Engineer: The surface this nanobody covers spans strands, flanking helices and a loop of a GIY-YIG domain-containing protein from candidate-phyla bacteria.

Target: MWYVYILLCRGNSYYIGITNDLERRFKDHQEGKGGAYTKSHKPIRLVYSEPHPDRSSALKREIQLKKLSRIKKEKLVAEIKITL

Starting binder: EVQLVESGGGVVQPGGSLRLSCAASGFTFSETRLYWYRQAAGIERELIASITPEGTPAYVDSVKGRFTISRDNSENTMYLQMNSLRAEDTGLYYCAKVGPLEYNASRPFPPPRMVWGQGTLVTVSS

A model of the two together, with the target as the first chain:
């Protein structure tokens, strides 16, 4: 199982990534091993995730999400909260 | 309240076809990514297909070329067209969406929680 996820980072920015292990990926970001962007833009929290059947599907979705405007990304994040 | 209601399951011979429907309410359907899962007896639910709000599908390898996921945003309904059915396709079929992200200080990167329908039974038998 693969996941596409969005982190809210300091400076009100979104980080989009993929992983097959959310718990390990969280530890990587906490320890500054999540990559250059999240070292300099510390993650605040997970705001979205979605499951994918394989890595290829997750990569395609990651590319799509990175192209979205901020307004569209916020709609995606808000939809999860609205379903309560 | 969120409701997902599957229908269209039944008994079919190998090689046959079925079309499943998922009627949805209680959320903004047109902006929501949707999923089909299935569960054979004694096994965890497995993701088989997903579809974006814009209609872009993704499939697991075992159903590619045989199953087609689609949606009609004007009717708040998602579909799964299942062709060339095999015995291993037997199981309960669920539509799903990602549920609320609940804060948990001890587990801040939880896997997505899914909201499920009740399921519709598909039996492929000779």
């Amino acid at each position: 199982m693969w996941y596409v996820y969005i982190l809210l980072c300091r400076g009100n920015s979104y980080y989009i990534g993929i992983t097959n292990d959310l718990e390990r990926r969280f530890k990587d970001h906490q320890e500054g091993k999540g990559g250059a962007y999240t070292k300099s833009h510390k993650p605040i929290r997970l705001v979205y995730s979605e499951p994918h059947p394989d890595r290829s599907s997750a990569l395609k979705r990651e590319i799509q999400l990175k192209k979205l405007s901020r307004i569209k990304k916020e709609k995606l994040v808000a939809e999860i909260k609205i379903t309560l | 309240e969120v409701q997902l209601v599957e229908s269209g399951g039944g008994v079919v011979q190998p090689g046959g076809s079925l079309r499943l429907s998922c009627a949805a309410s209680g959320f903004t359907f047109s902006e929501t990514r949707l999923y089909w899962y299935r569960q054979a007896a004694g096994i965890e639910r497995e993701l088989i297909a997903s579809i974006t709000p814009e209609g872009t599908p993704a499939y697991v390898d075992s159903v590619k070329g045989r199953f087609t996921i689609s949606r009609d945003n004007s009717e708040n309904t998602m579909y799964l067209q299942m062709n060339s059915l095999r015995a291993e396709d037997t199981g309960l079929y669920y539509c799903a969406k990602v549920g609320p992200l609940e804060y948990n200080a001890s587990r801040p990167f939880p896997p997505p929680r899914m909201v499920w329908g009740q399921g519709t039974l598909v039996t492929v038998s000779s």

Analyst: All structures and binding effects here are computed, and none is measured. Numbering runs sequentially along each chain, without an antibody scheme. Each step is compared with the reference, the best design so far.

Engineer: In the binder's CDR3, Phe109 nestles among target Tyr5, Leu7, Leu22, Phe26 and Leu46. Would the F109L variant outcompete the reference?

Analyst: No, it is predicted to lose by a wide margin, and its position is uncertain. Leucine is probably too small to fill that hydrophobic patch.

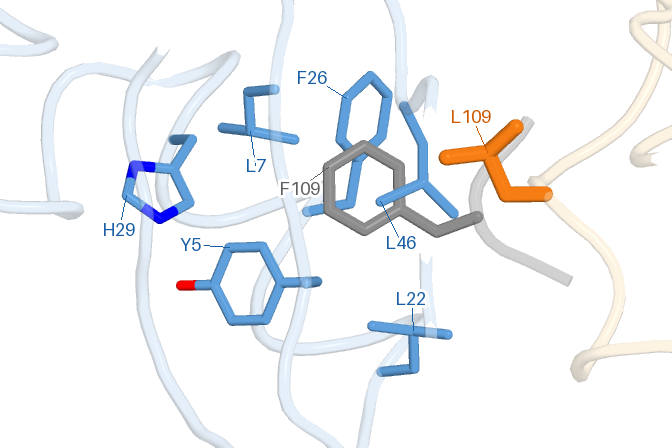
F109L beside target Tyr5, Leu22, Phe26 and Leu46, with the old side chain gray, the new one orange and target residues blue. Dashes in these pictures mark polar contacts in a single prediction; some don't hold up in repeat predictions, and the text doesn't count them.

Engineer: CDR3's Pro100 grazes target Ile80. What does P100N do to affinity?

Analyst: It lowers predicted affinity, and no reliable arrangement emerges. Asparagine may give up proline's rigidity without offering anything in return.

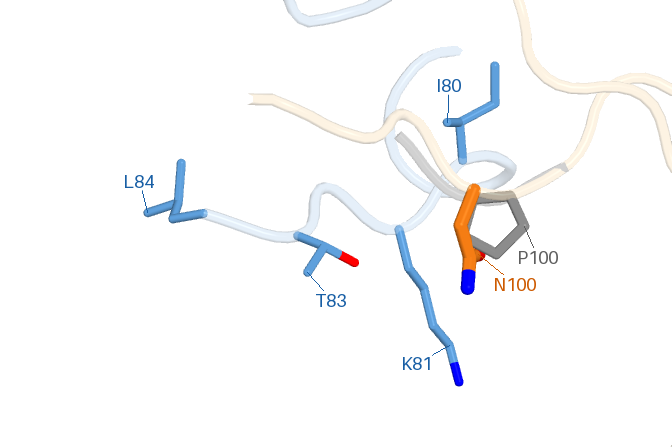
P100N with target Ile80 and Lys81.

Engineer: Binder Gly99 also brushes target Ile80. Following G99M, how does binding compare?

Analyst: It is modelled as worse than the reference, with contacts unresolved. The loop may need glycine's small size or backbone freedom.

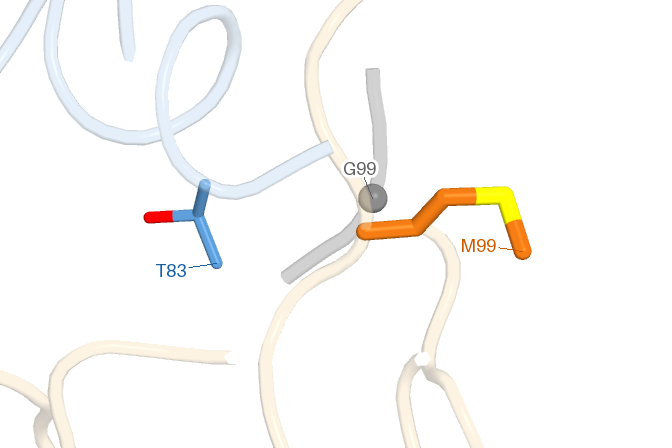
G99M with target Thr83.

Engineer: CDR1's Tyr35 rests against target Pro51. How would binding shift with Y35R?

Analyst: It is expected to weaken sharply, and the complex cannot be placed reliably. Aromatic rings stack well on proline, and a flexible, charged arginine is probably a poor replacement.

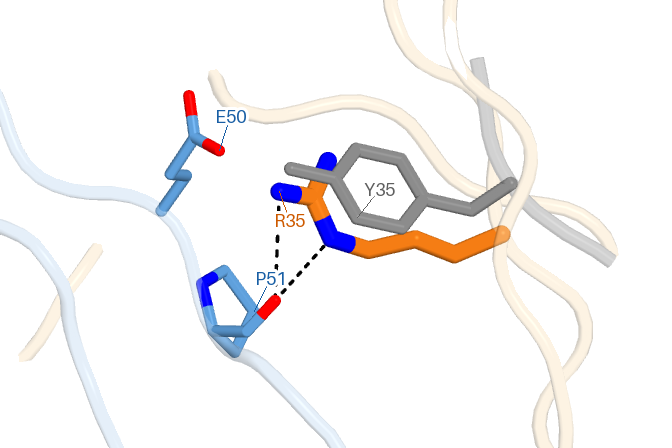
Y35R with target Glu50 and Pro51.

Engineer: CDR1's Phe27 has no consistent target contact. Is F27K positive, negative or null for affinity?

Analyst: Negative, by prediction, with no settled binding geometry. Interface contacts don't explain it, though the ring may support CDR1's fold.

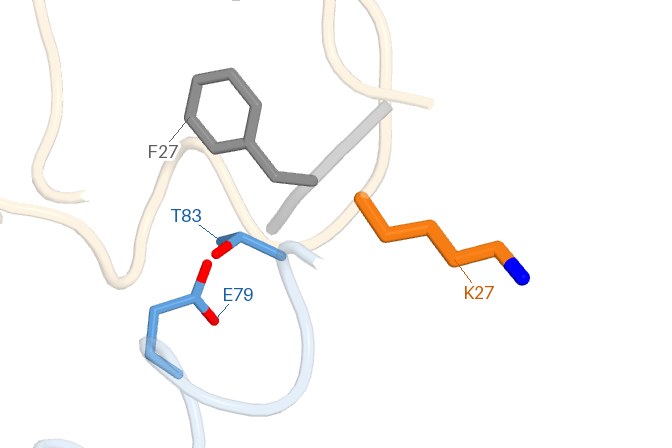
F27K laid onto the earlier design's pose, with target Glu79 and Thr83.

Engineer: CDR1's Glu31 sits near target Glu79, another negative charge. Would E31A outcompete the reference?

Analyst: No, it is expected to lose, and its placement is unclear. Removing a repulsion ought to help, so that contact doesn't explain the loss.

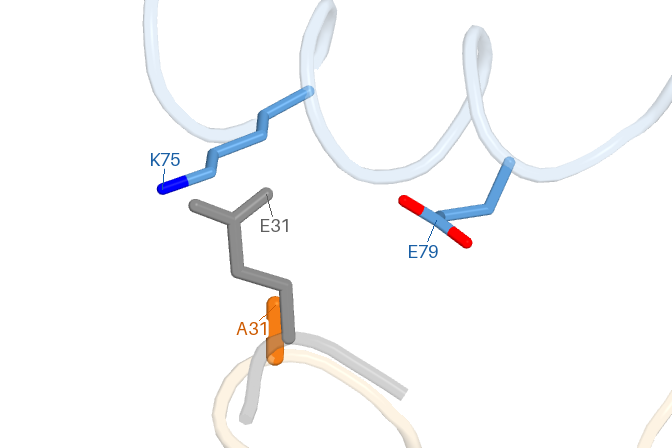
E31A with target Lys75 and Glu79.

Engineer: CDR3's Pro111 only skims target Tyr3 and Leu22. What does P111M do to affinity?

Analyst: It greatly lowers computed affinity, leaving no dependable pose. With so little direct contact, proline's likely job is shaping the loop.

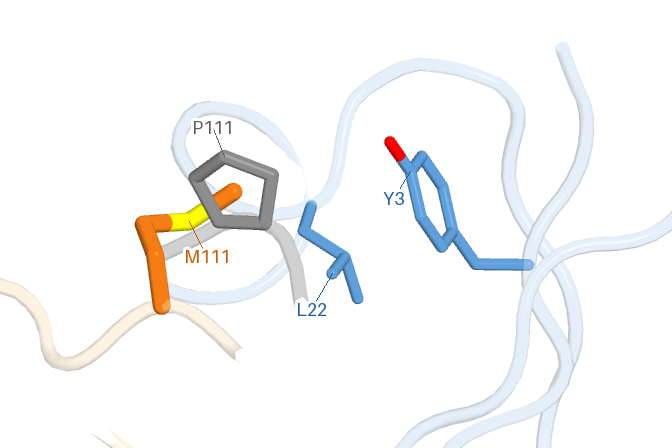
P111M with target Tyr3 and Leu22.

Engineer: Back to binder Pro100 and its light contact with target Ile80. Following P100R, how does binding compare?

Analyst: It is predicted to bind better, so P100R is carried into the reference. Arg100 lies near target Lys81, a like charge, which doesn't explain the gain. Elsewhere, binder Arg33 now leans on target His52, and binder Glu31 no longer crowds target Glu79, so the benefit may be indirect.

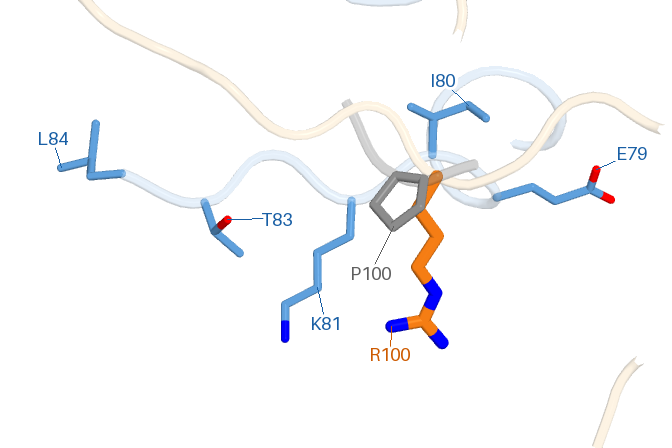
P100R with target Glu79, Ile80 and Lys81.

Engineer: CDR2's Tyr59 just reaches target Pro53 and Asp54. How would binding shift with Y59R?

Analyst: It is predicted to weaken. Arginine keeps the same faint contacts and gains no salt bridge to target Asp54. The contacts leave the loss unexplained.

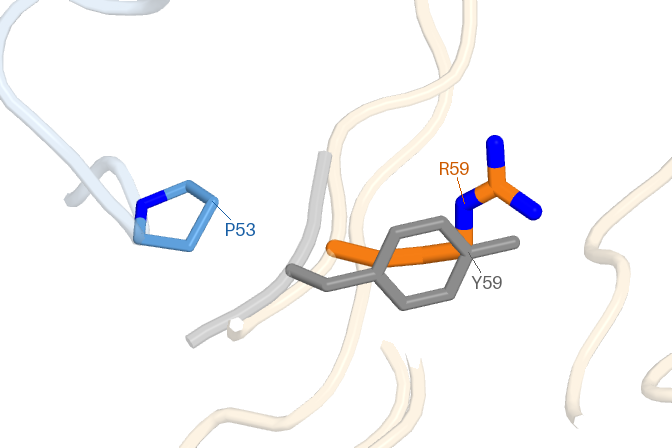
Y59R with target Pro53.

Engineer: How do you rate Y59N, replacing that same lightly engaged tyrosine?

Analyst: Strongly negative in the predictions, without a trustworthy pose. Both substitutions suggest that tyrosine's bulk matters, with long arginine replacing it better than short asparagine.

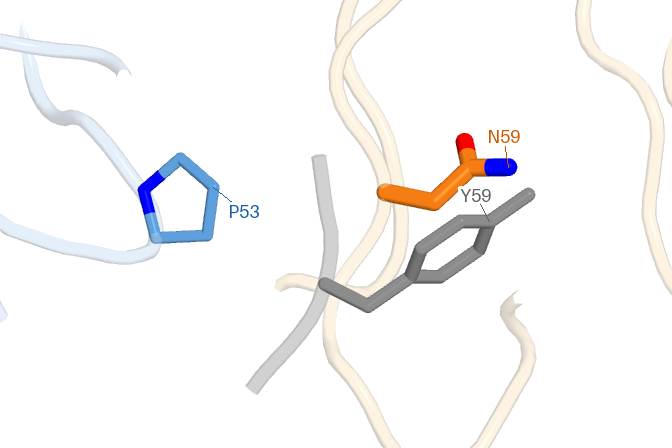
Y59N with target Pro53.

Engineer: CDR3's Leu101 lies against target Leu46, Val47 and Ile80. Would L101D outcompete the reference?

Analyst: No, it is predicted to lose. Asp101 only grazes target Ile80 and Lys81. Binder Phe109 also loses target Leu46, and binder Arg100 is no longer near target Lys81. A short, charged side chain probably suits this hydrophobic surface poorly.

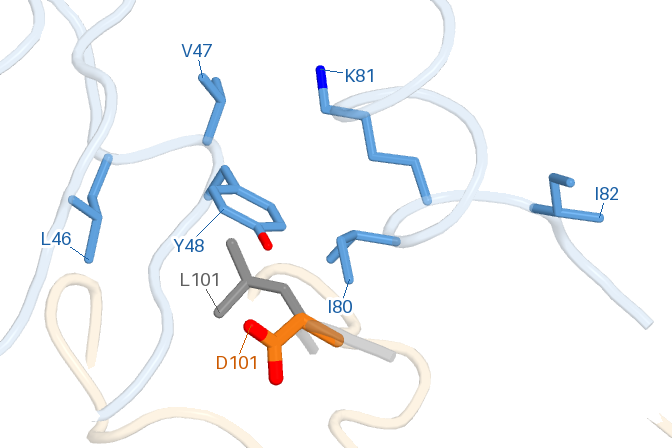
L101D with target Leu46, Val47, Ile80 and Lys81.

Engineer: CDR3's Pro108 sits on target Phe26. What does P108G do to affinity?

Analyst: It lowers modelled affinity steeply, and the new contacts are uncertain. Glycine likely sacrifices both the packing between rings and the loop's stiffness.

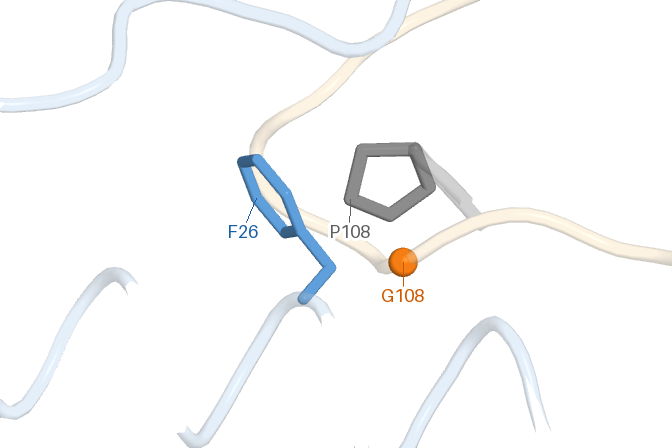
P108G with target Phe26.

Engineer: CDR2's Ser50 contacts target Pro53. Following S50L, how does binding compare?

Analyst: It is computed to be worse. Leucine reaches both target His52 and Pro53, but binder Arg33 loses its contact with that histidine. The extra bulk may crowd its neighbours, so an added contact need not help.

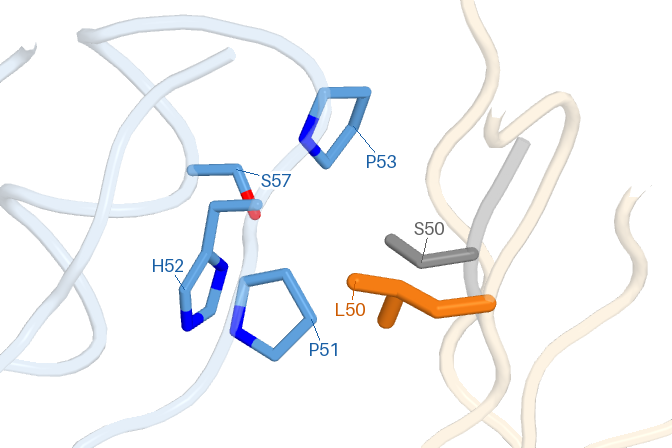
S50L with target His52 and Pro53.

Engineer: Returning to binder Pro108, against target Phe26, how would binding shift with P108A?

Analyst: It is expected to weaken. Alanine merely brushes target Glu23, and binder Arg100 is no longer beside target Lys81. The penalty is smaller than with glycine, perhaps because alanine restrains the backbone more, though neither replaces proline's ring.

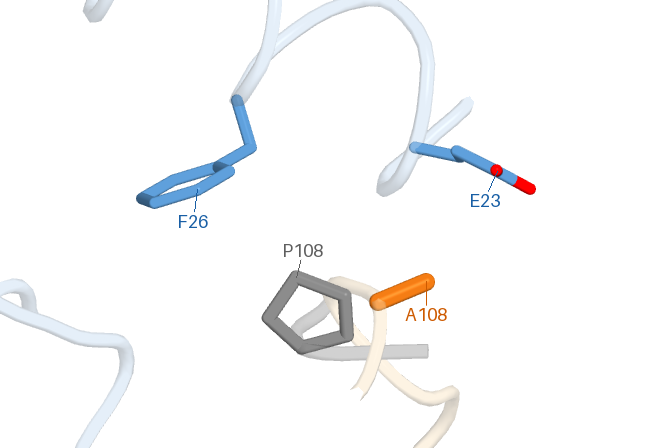
P108A with target Glu23 and Phe26.

Engineer: CDR1's Arg33 forms a salt bridge with target Glu50, touches target His52 and lies near the positive target Arg61. How do you rate R33I?

Analyst: Positive for predicted affinity, so R33I joins the reference. Ile33 presses against target Glu50, and binder Thr28 gains a hydrogen bond to target Glu79. Binder Leu47 loses target Pro51, while binder Ser50 and Val60 lose target Pro53. Relief from charge repulsion, together with the new hydrogen bond, may outweigh the lost salt bridge and packing.

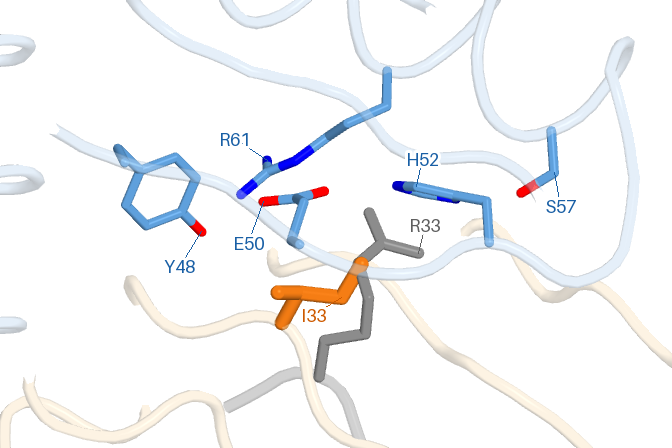
R33I with target Glu50, His52 and Arg61.

Engineer: Binder Tyr35 now rests on target Pro51 and hydrogen-bonds to its backbone. Would Y35F outcompete the reference?

Analyst: Plausibly not; they are predicted to be evenly matched, so Tyr35 stays. Phenylalanine keeps the packing without the hydrogen bond, and binder Leu47 regains target Pro51. Taken with Y35R, this suggests that the ring matters more than the hydroxyl.

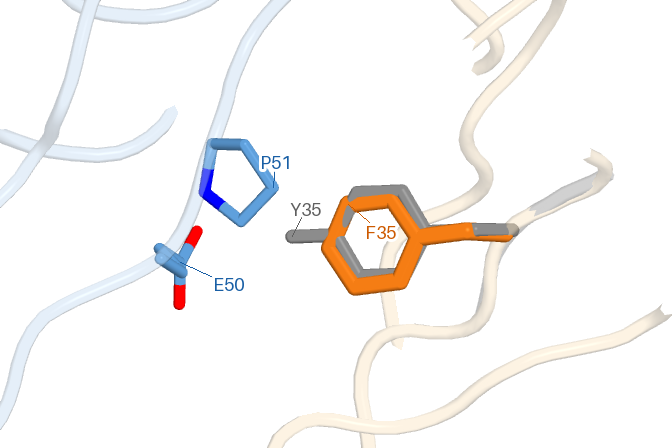
Y35F with target Glu50 and Pro51.

Engineer: Which design is best overall?

Analyst: The one carrying P100R and R33I. It is predicted to bind far better than the start, with moderate confidence in its modelled interface.

Final binder: EVQLVESGGGVVQPGGSLRLSCAASGFTFSETILYWYRQAAGIERELIASITPEGTPAYVDSVKGRFTISRDNSENTMYLQMNSLRAEDTGLYYCAKVGRLEYNASRPFPPPRMVWGQGTLVTVSS

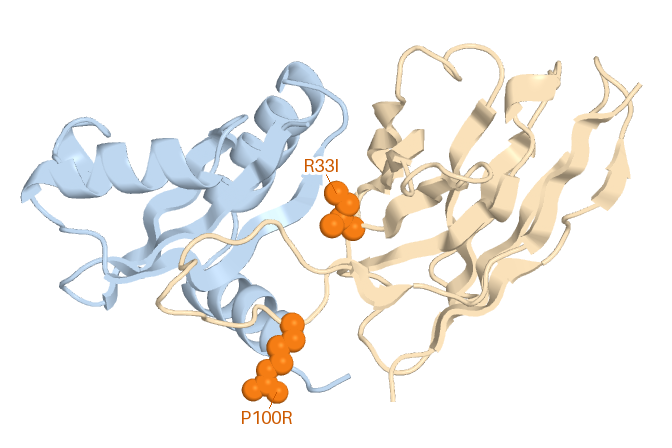
The whole final complex, with the target pale blue, the binder pale orange and the R33I and P100R side chains as orange spheres.

Engineer: What does this target want from a binder?

Analyst: The predictions favor a largely hydrophobic grip from CDR3: a large aromatic at binder position 109 against target Leu22, Phe26 and Leu46, and a nonpolar side chain at 101 against target Leu46 and Val47. They favor keeping binder Gly99, Pro108 and Pro111, probably for loop shape. Arginine is preferred at binder position 100, where it ends up against target Ile80 and Lys81, with a backbone-to-backbone hydrogen bond to that isoleucine.

Outside CDR3, they favor an aromatic ring at binder position 35 over target Pro51, isoleucine over arginine at 33, a small residue at 50, and keeping binder Phe27, Tyr59 and Glu31. In the final model, that glutamate forms a salt bridge with target Lys75, as binder Lys64 does with target Asp54. Binder Leu47, Val98, Pro112 and Met114 add packing, though no substitution tests them.

The predictions argue against putting charge into hydrophobic contacts, shrinking the aromatics, adding bulk at binder position 50, or replacing the prolines on either side of binder Phe109.